# Reshaping a nanobody against Cas2

One lysine on a helix of the CRISPR-associated endoribonuclease Cas2 meets both an acid and aromatic rings from the starting nanobody. It lies in a largely helical site rich in basic residues. All structures here are models, and their effects on binding are predicted rather than measured.

Target sequence: MLILVTYDVRTSSIGGTKRLRKVSKICQNYGQRVQNSVFECIVDSAQFTELKYTLEKTIDVQEDSLRFYRLGENHKNKVTHIGTKESIDIEDPLIF

Starting nanobody: QVQLAETGGGLVQPGGARTLSCAASESLNRFLFVGWYRQAPGKPRELVAEILVIGGTFYGDSLKGRFTISRDNAANTVNLQMNNLAPEDTALYYCNADGFSGRDDPDYWGQGTQVTVSS

In silico complex, binder last:
């Protein structure tokens, strides 16, 4: 399934820069950065549960926000991209 | 308090290989990242490699695929395989363990192990 992860980490707060780095690297483990604070992640249900839990432990709920959008299994019809981007589709058989 | 112990340093000839190992007093799986940094004399400490608890790996830009980080869960170690070593790789290599950082997770550092690449 395709999950869109968006986040806003308050970098001016105590530990904010460190939390931003951690959030970014957690998301990179599951997917591709498509905007500065936006990732597209191709995951199953167990991986989605793991992604959610890991990010929730990492953010500061008093300072930061985190959103998950479930785009489902047929995501190609739900996403339009304009501008610069990687041309490789994660579901494409050319990806290892 | 978590204690990290580095092993595997020493003198090596150019083109040689070496494996560093980081062991911890607690399960390394409690940390979000475990990895390796290095510091050469007169230079800032830099990232060499790190591995997420969930398996992803990240490398410093200058290493060009010569180094590989791995986790050995049975031994409770994180290992750095270094290949094709050059004099510029001479540094003190530190293990770092960095927790989930909500509000309360400090990171931990080992004392370091010296790798010296002779000319």

Residues are numbered sequentially along each chain, not by an antibody scheme. Every change is made in the binder, on the best design so far.

## I54N, S101Y and R103N

Binder I54, in CDR2, lies against target N29, Y30 and E50. In CDR3, S101 grazes target K22, K57 and T58, and R103 pairs with target D60. For I54N, S101Y and R103N together, the predicted verdict is strongly unfavorable. No reliable pose emerges; losing both a nonpolar contact and a charge pair may be responsible.

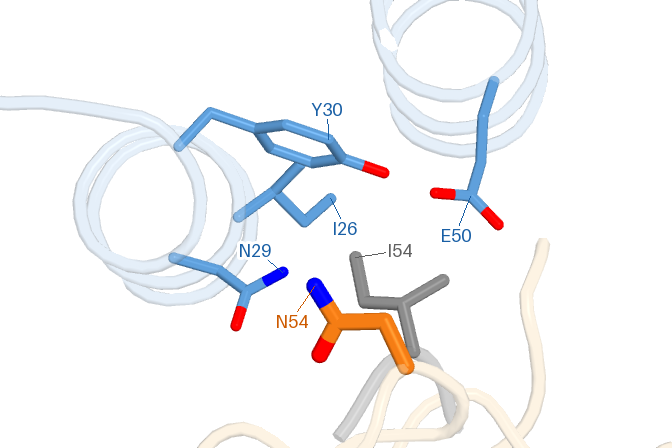
I54N, laid onto the earlier pose near target I26, N29, Y30 and E50, with the old side chain gray, the new one orange and the target blue. Each close-up shows one of several predicted models, with close polar atoms joined by dashes; only those that persist from model to model count as bonds in the text.

## F33W, I54E and D107Q

Binder F33, in CDR1, rests against target K22 and K25, I54 touches target N29, Y30 and E50, and D107 skims target K18. Introduced together, F33W, I54E and D107Q give a predicted affinity that is badly compromised. The pose is uncertain, though an acid beside target E50 could be repelled.

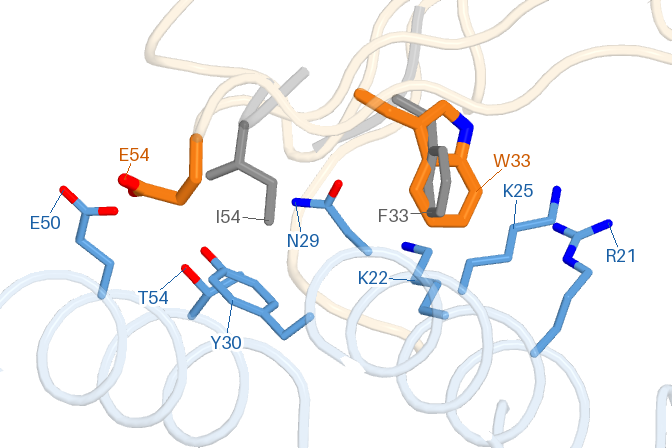
I54E and F33W with target K22, K25, N29, Y30 and E50.

## F33M, L52R and F100L

Binder F33 covers target K22 and K25, L52 meets target N29, and F100 leans on target K57. The F33M, L52R and F100L changes sharply reduce predicted affinity. The binder cannot be placed with confidence. Removing aromatic rings and bringing arginine to a basic surface are both plausible costs.

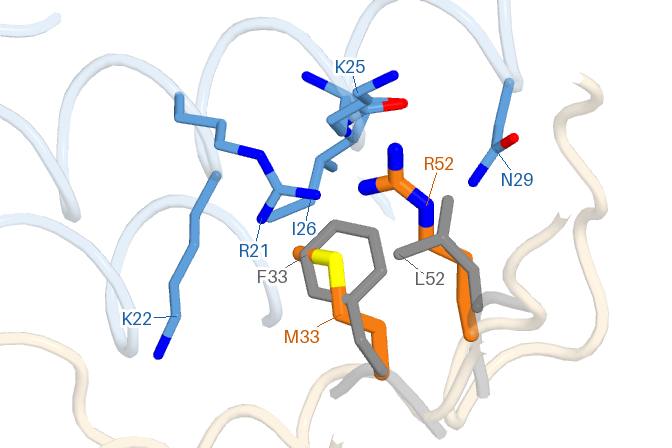
L52R and F33M with target K22, K25, I26 and N29.

## E50D

Binder E50 forms salt bridges with target R21 and K25. According to the prediction, the E50D variant binds worse than the best design so far. No dependable pose results. Aspartate keeps the charge but is one methylene shorter, which suggests that reach matters.

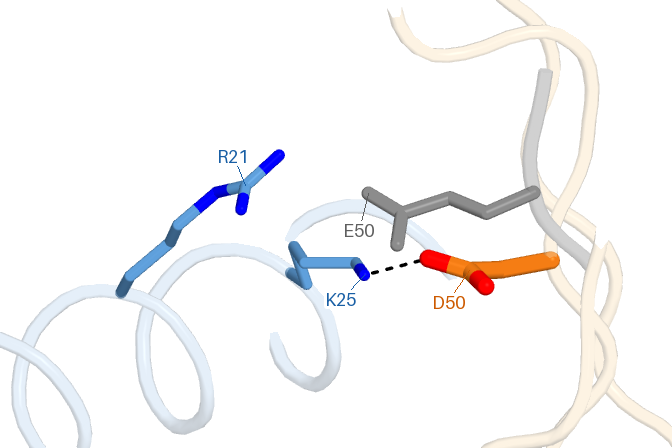
E50D with target R21 and K25.

## L32F

Binder L32, in CDR1, sits against target K22 and I26. Compared with the best design so far, L32F is predicted to be much weaker. Its placement is unresolved, but a rigid ring may not fit where leucine does.

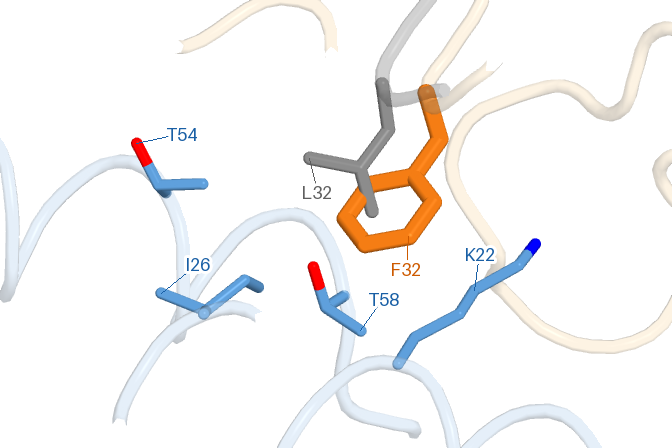
L32F with target K22, I26, T54 and T58.

## F33D, G55S and F58R

Binder F33 contacts target K22 and K25, G55 brushes target N29, and F58 lies along target K25 and Q28. For F33D, G55S and F58R, the computed verdict is unfavorable. The model settles on no clear pose. Charged groups may be poor substitutes for rings that cover the lysines' hydrocarbon stems.

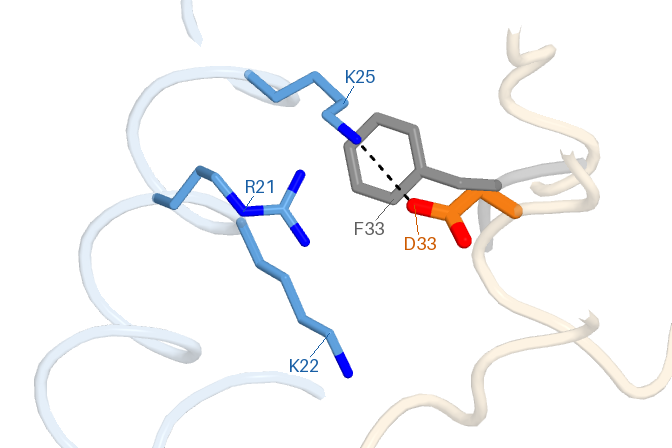
F33D with target R21, K22 and K25.

## D98E, F100Y and S101N

Binder D98 pairs with target K18 and K22, F100 touches target K57, and S101 is peripheral. Together, D98E, F100Y and S101N give an improved predicted affinity, and all are carried forward.

E98 now pairs with target R21, Y100 spans target T54 and K57, and N101 stays marginal. Binder L52 also gains target I26. A longer acid and broader ring contact may both help, but their contributions cannot be separated.

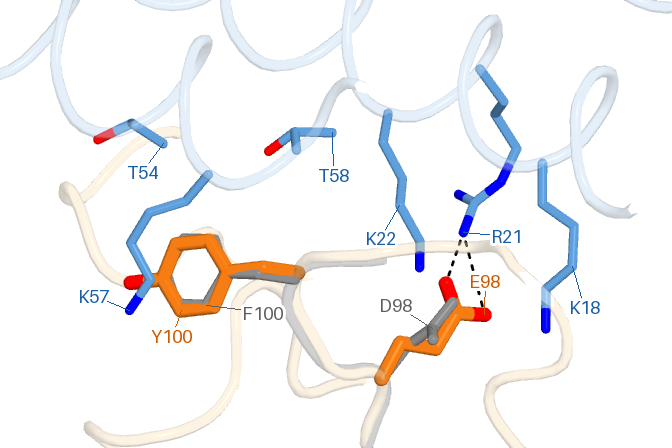
F100Y and D98E with target K18, R21, K22, T54 and K57.

## F33Y

Binder F33 lies against target K22 and K25. The F33Y change compromises predicted affinity and leaves no trustworthy pose. Only a hydroxyl is added, so this position may be particular about both shape and polarity.

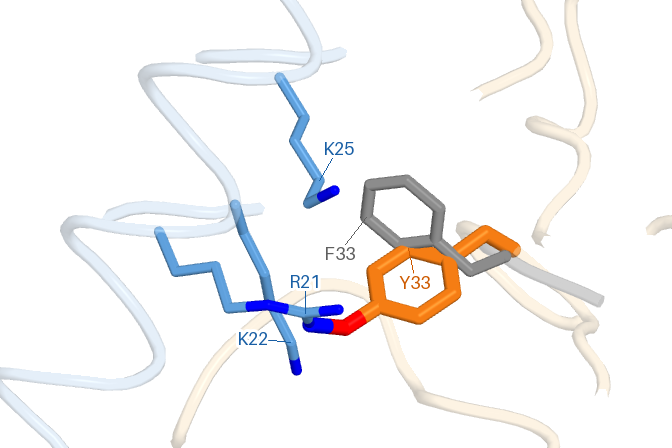
F33Y with target R21, K22 and K25.

## N29S, I54F and D104S

Binder N29 and D104 have no steady target contact, while I54 meets target N29, Y30 and E50. The variant with N29S, I54F and D104S is predicted to bind better than the best design so far, and replaces it.

F54 lies against target E50, Y53 and T54. Binder L32 gains target T54, while binder G56 loses its backbone hydrogen bond to target N29. Neither serine engages the target, so the ring is the likeliest contributor, though it is not tested alone.

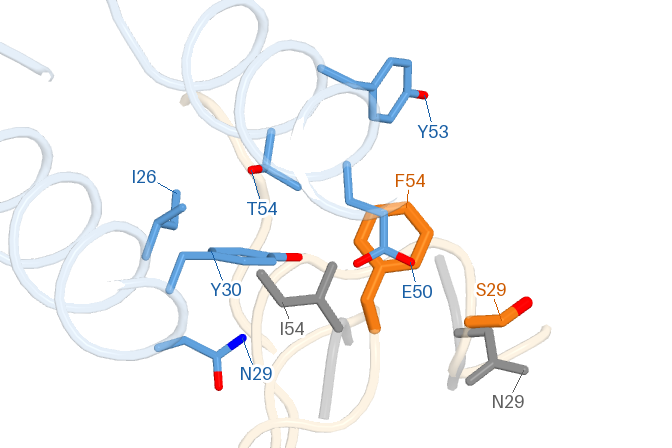
I54F and N29S, with target residues including Y30, E50, Y53 and T54.

## F54I, G99P and N101S

Binder F54 contacts target E50, Y53 and T54, the G99 backbone hydrogen-bonds to target K22, and N101 skirts target K57 to D60. Against the best design so far, F54I, G99P and N101S are together predicted to be far weaker.

I54 returns to target N29, Y30 and E50, and binder L32 loses target T54. P99 keeps the hydrogen bond, and S101 remains marginal. Losing the ring may hurt, as may proline's constraint on the loop.

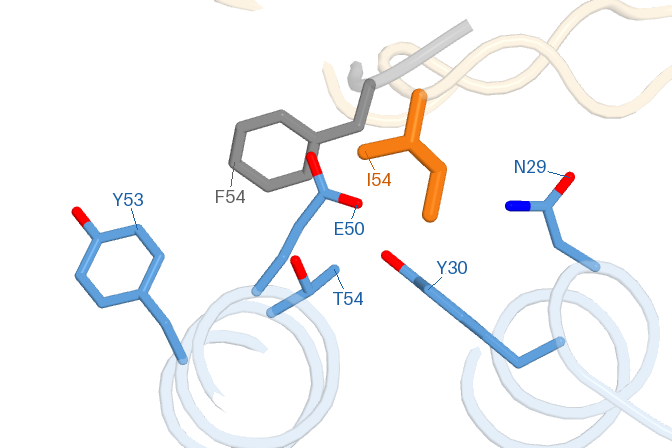
F54I with target N29, Y30, E50, Y53 and T54.

## L32Y, F54W and F58V

Binder L32 touches target K22, I26 and T54; F54 meets target E50, Y53 and T54; and F58 covers target K25, Q28 and N29. For L32Y, F54W and F58V, the predicted verdict is heavily unfavorable. No credible pose is found. Tyrosine may crowd position 32, as phenylalanine seems to, but the other changes could also contribute.

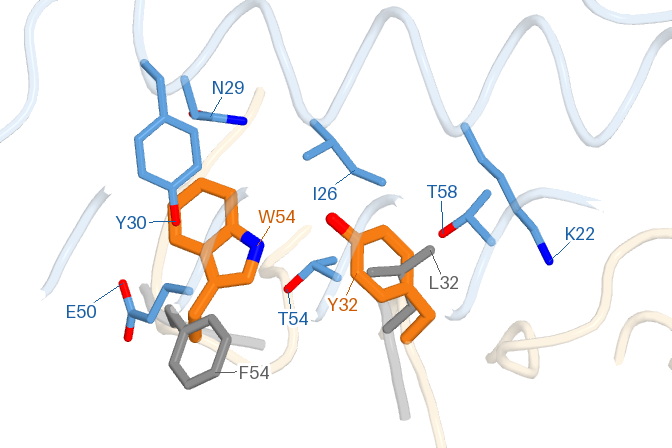
F54W and L32Y with target K22, I26, Y30, E50 and T54.

## G99L

Binder G99 hydrogen-bonds to target K22 through its backbone. Introducing G99L lowers the predicted affinity. The bond survives, so the contacts do not explain the loss. The loop may need glycine's conformational freedom, which would also fit the proline variant.

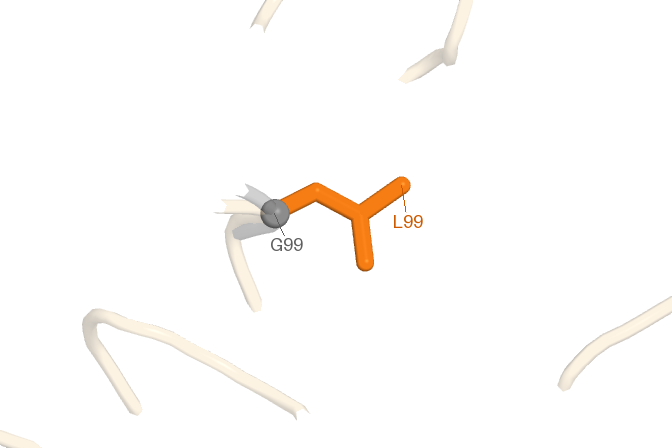
G99L, with no target residue close enough to be drawn.

## F33D, F58M and Y100S

Binder F33 rests on target K22 and K25, F58 on target K25, Q28 and N29, and Y100 on target T54 and K57. The F33D, F58M and Y100S changes severely compromise predicted affinity.

D33 and S100 only graze the target, M58 keeps just target K25, and binder L32 trades target I26 and T54 for K57. Binder E98 gains a salt bridge to target K22, and N101 a backbone hydrogen bond to target K57, but these apparently cannot replace the aromatic packing.

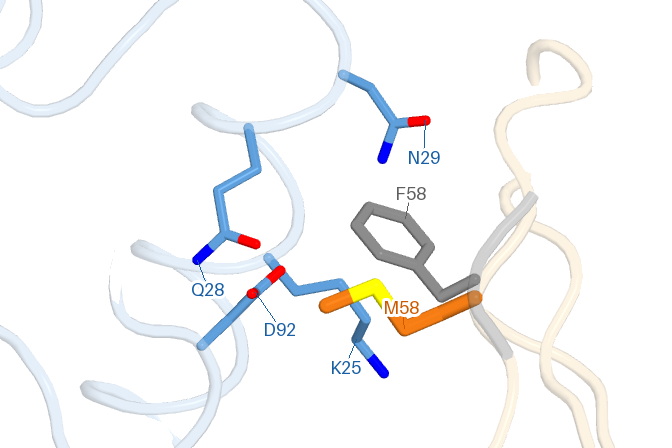
F58M with target K25, Q28, N29 and D92.

## F54Y, Y59F and N101L

Binder F54 lies on target E50, Y53 and T54, Y59 has no steady contact, and N101 is peripheral. According to the prediction, the F54Y, Y59F and N101L variant binds far worse than the best design so far.

Y54 retains only target E50, and binder F33 loses target K22. F59 and L101 make little or no contact. The hydroxyl may displace the ring at position 54, although the change is not isolated.

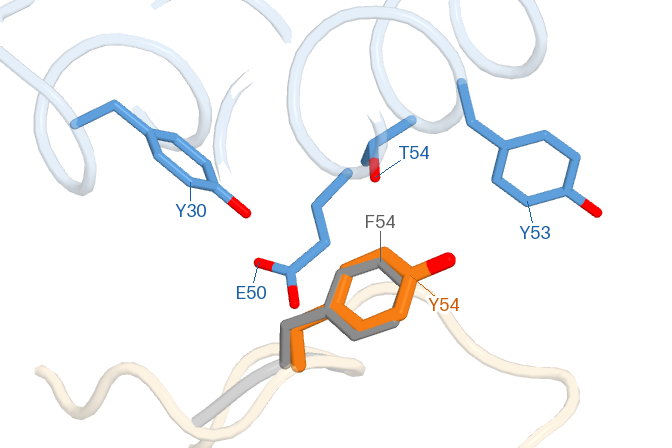
F54Y with target Y30, E50, Y53 and T54.

## L32V, F58I and D107N

Binder L32 touches target K22, I26 and T54, F58 covers target K25, Q28 and N29, and D107 now pairs with target K18. Relative to the best design so far, L32V, F58I and D107N are together predicted to be much weaker.

V32 keeps only target I26, I58 only target K25, and N107 loses its partner. Binder F54 also slips off target T54. Reduced packing and the lost charge probably outweigh a new backbone hydrogen bond from Y100 to target K22.

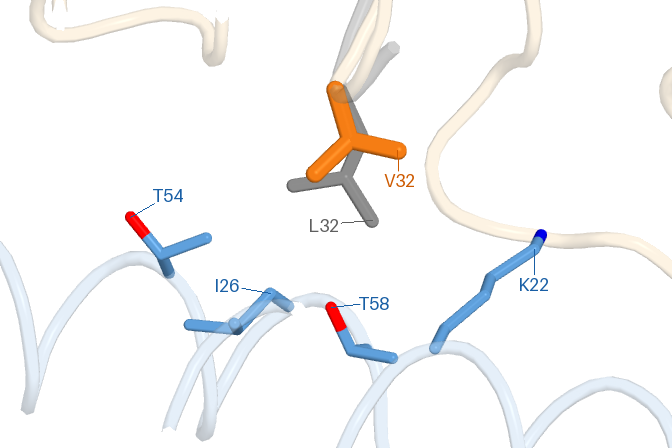
L32V with target K22, I26, T54 and T58.

## L52F

Binder L52 rests against target N29. For L52F, the predicted verdict is favorable, and the change is kept.

F52 reaches target I26, N29, Y30 and T54, suggesting that the ring fills space between the helices that leucine leaves open. Binder E98 gains a salt bridge to target K25, while F33 loses target K22.

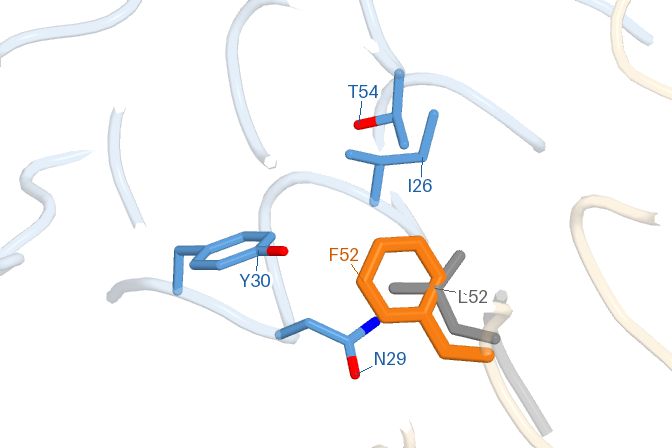
L52F with target I26, N29, Y30 and T54.

## What the target wants from a binder

The best design overall carries N29S, L52F, I54F, D98E, F100Y, S101N and D104S. It has a confidently modelled interface and is predicted to bind far better than the start.

Final nanobody: QVQLAETGGGLVQPGGARTLSCAASESLSRFLFVGWYRQAPGKPRELVAEIFVFGGTFYGDSLKGRFTISRDNAANTVNLQMNNLAPEDTALYYCNAEGYNGRSDPDYWGQGTQVTVSS

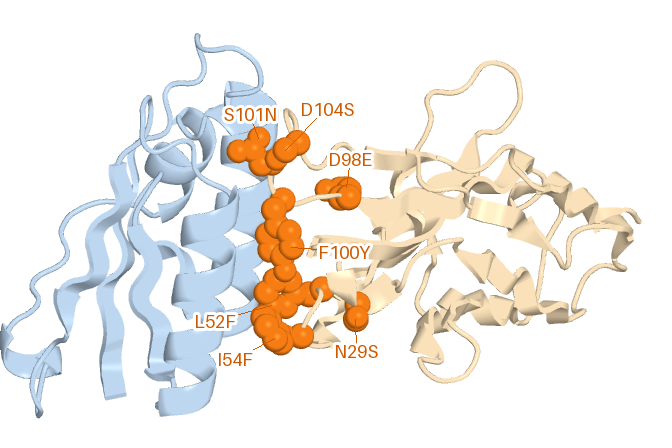
The whole final complex, with the target pale blue, the binder pale orange and side chains that differ from the start as orange spheres.

The predictions favor close packing around target I26, Y30 and T54, supplied by binder L32, F52, F54 and Y100. Binder F33 covers target K25, and F58 covers target Q28 and N29. Single changes support leucine at 32 and phenylalanine at 33 and 52; the preferences at 54, 58 and 100 rest on combined changes.

They also favor acids facing the basic helix: binder E50 to target K25, E98 to target R21 and K25, and D107 to target K18 and K22. Binder R103 answers target D60, and glycine suits position 99, whose backbone bonds to target K22.

The models argue against rings at binder position 32, a hydroxyl on F33, a shorter acid at 50 and a bulky residue at 99. Less directly, they discourage polar or larger replacements for F54 and the removal of any interface ring.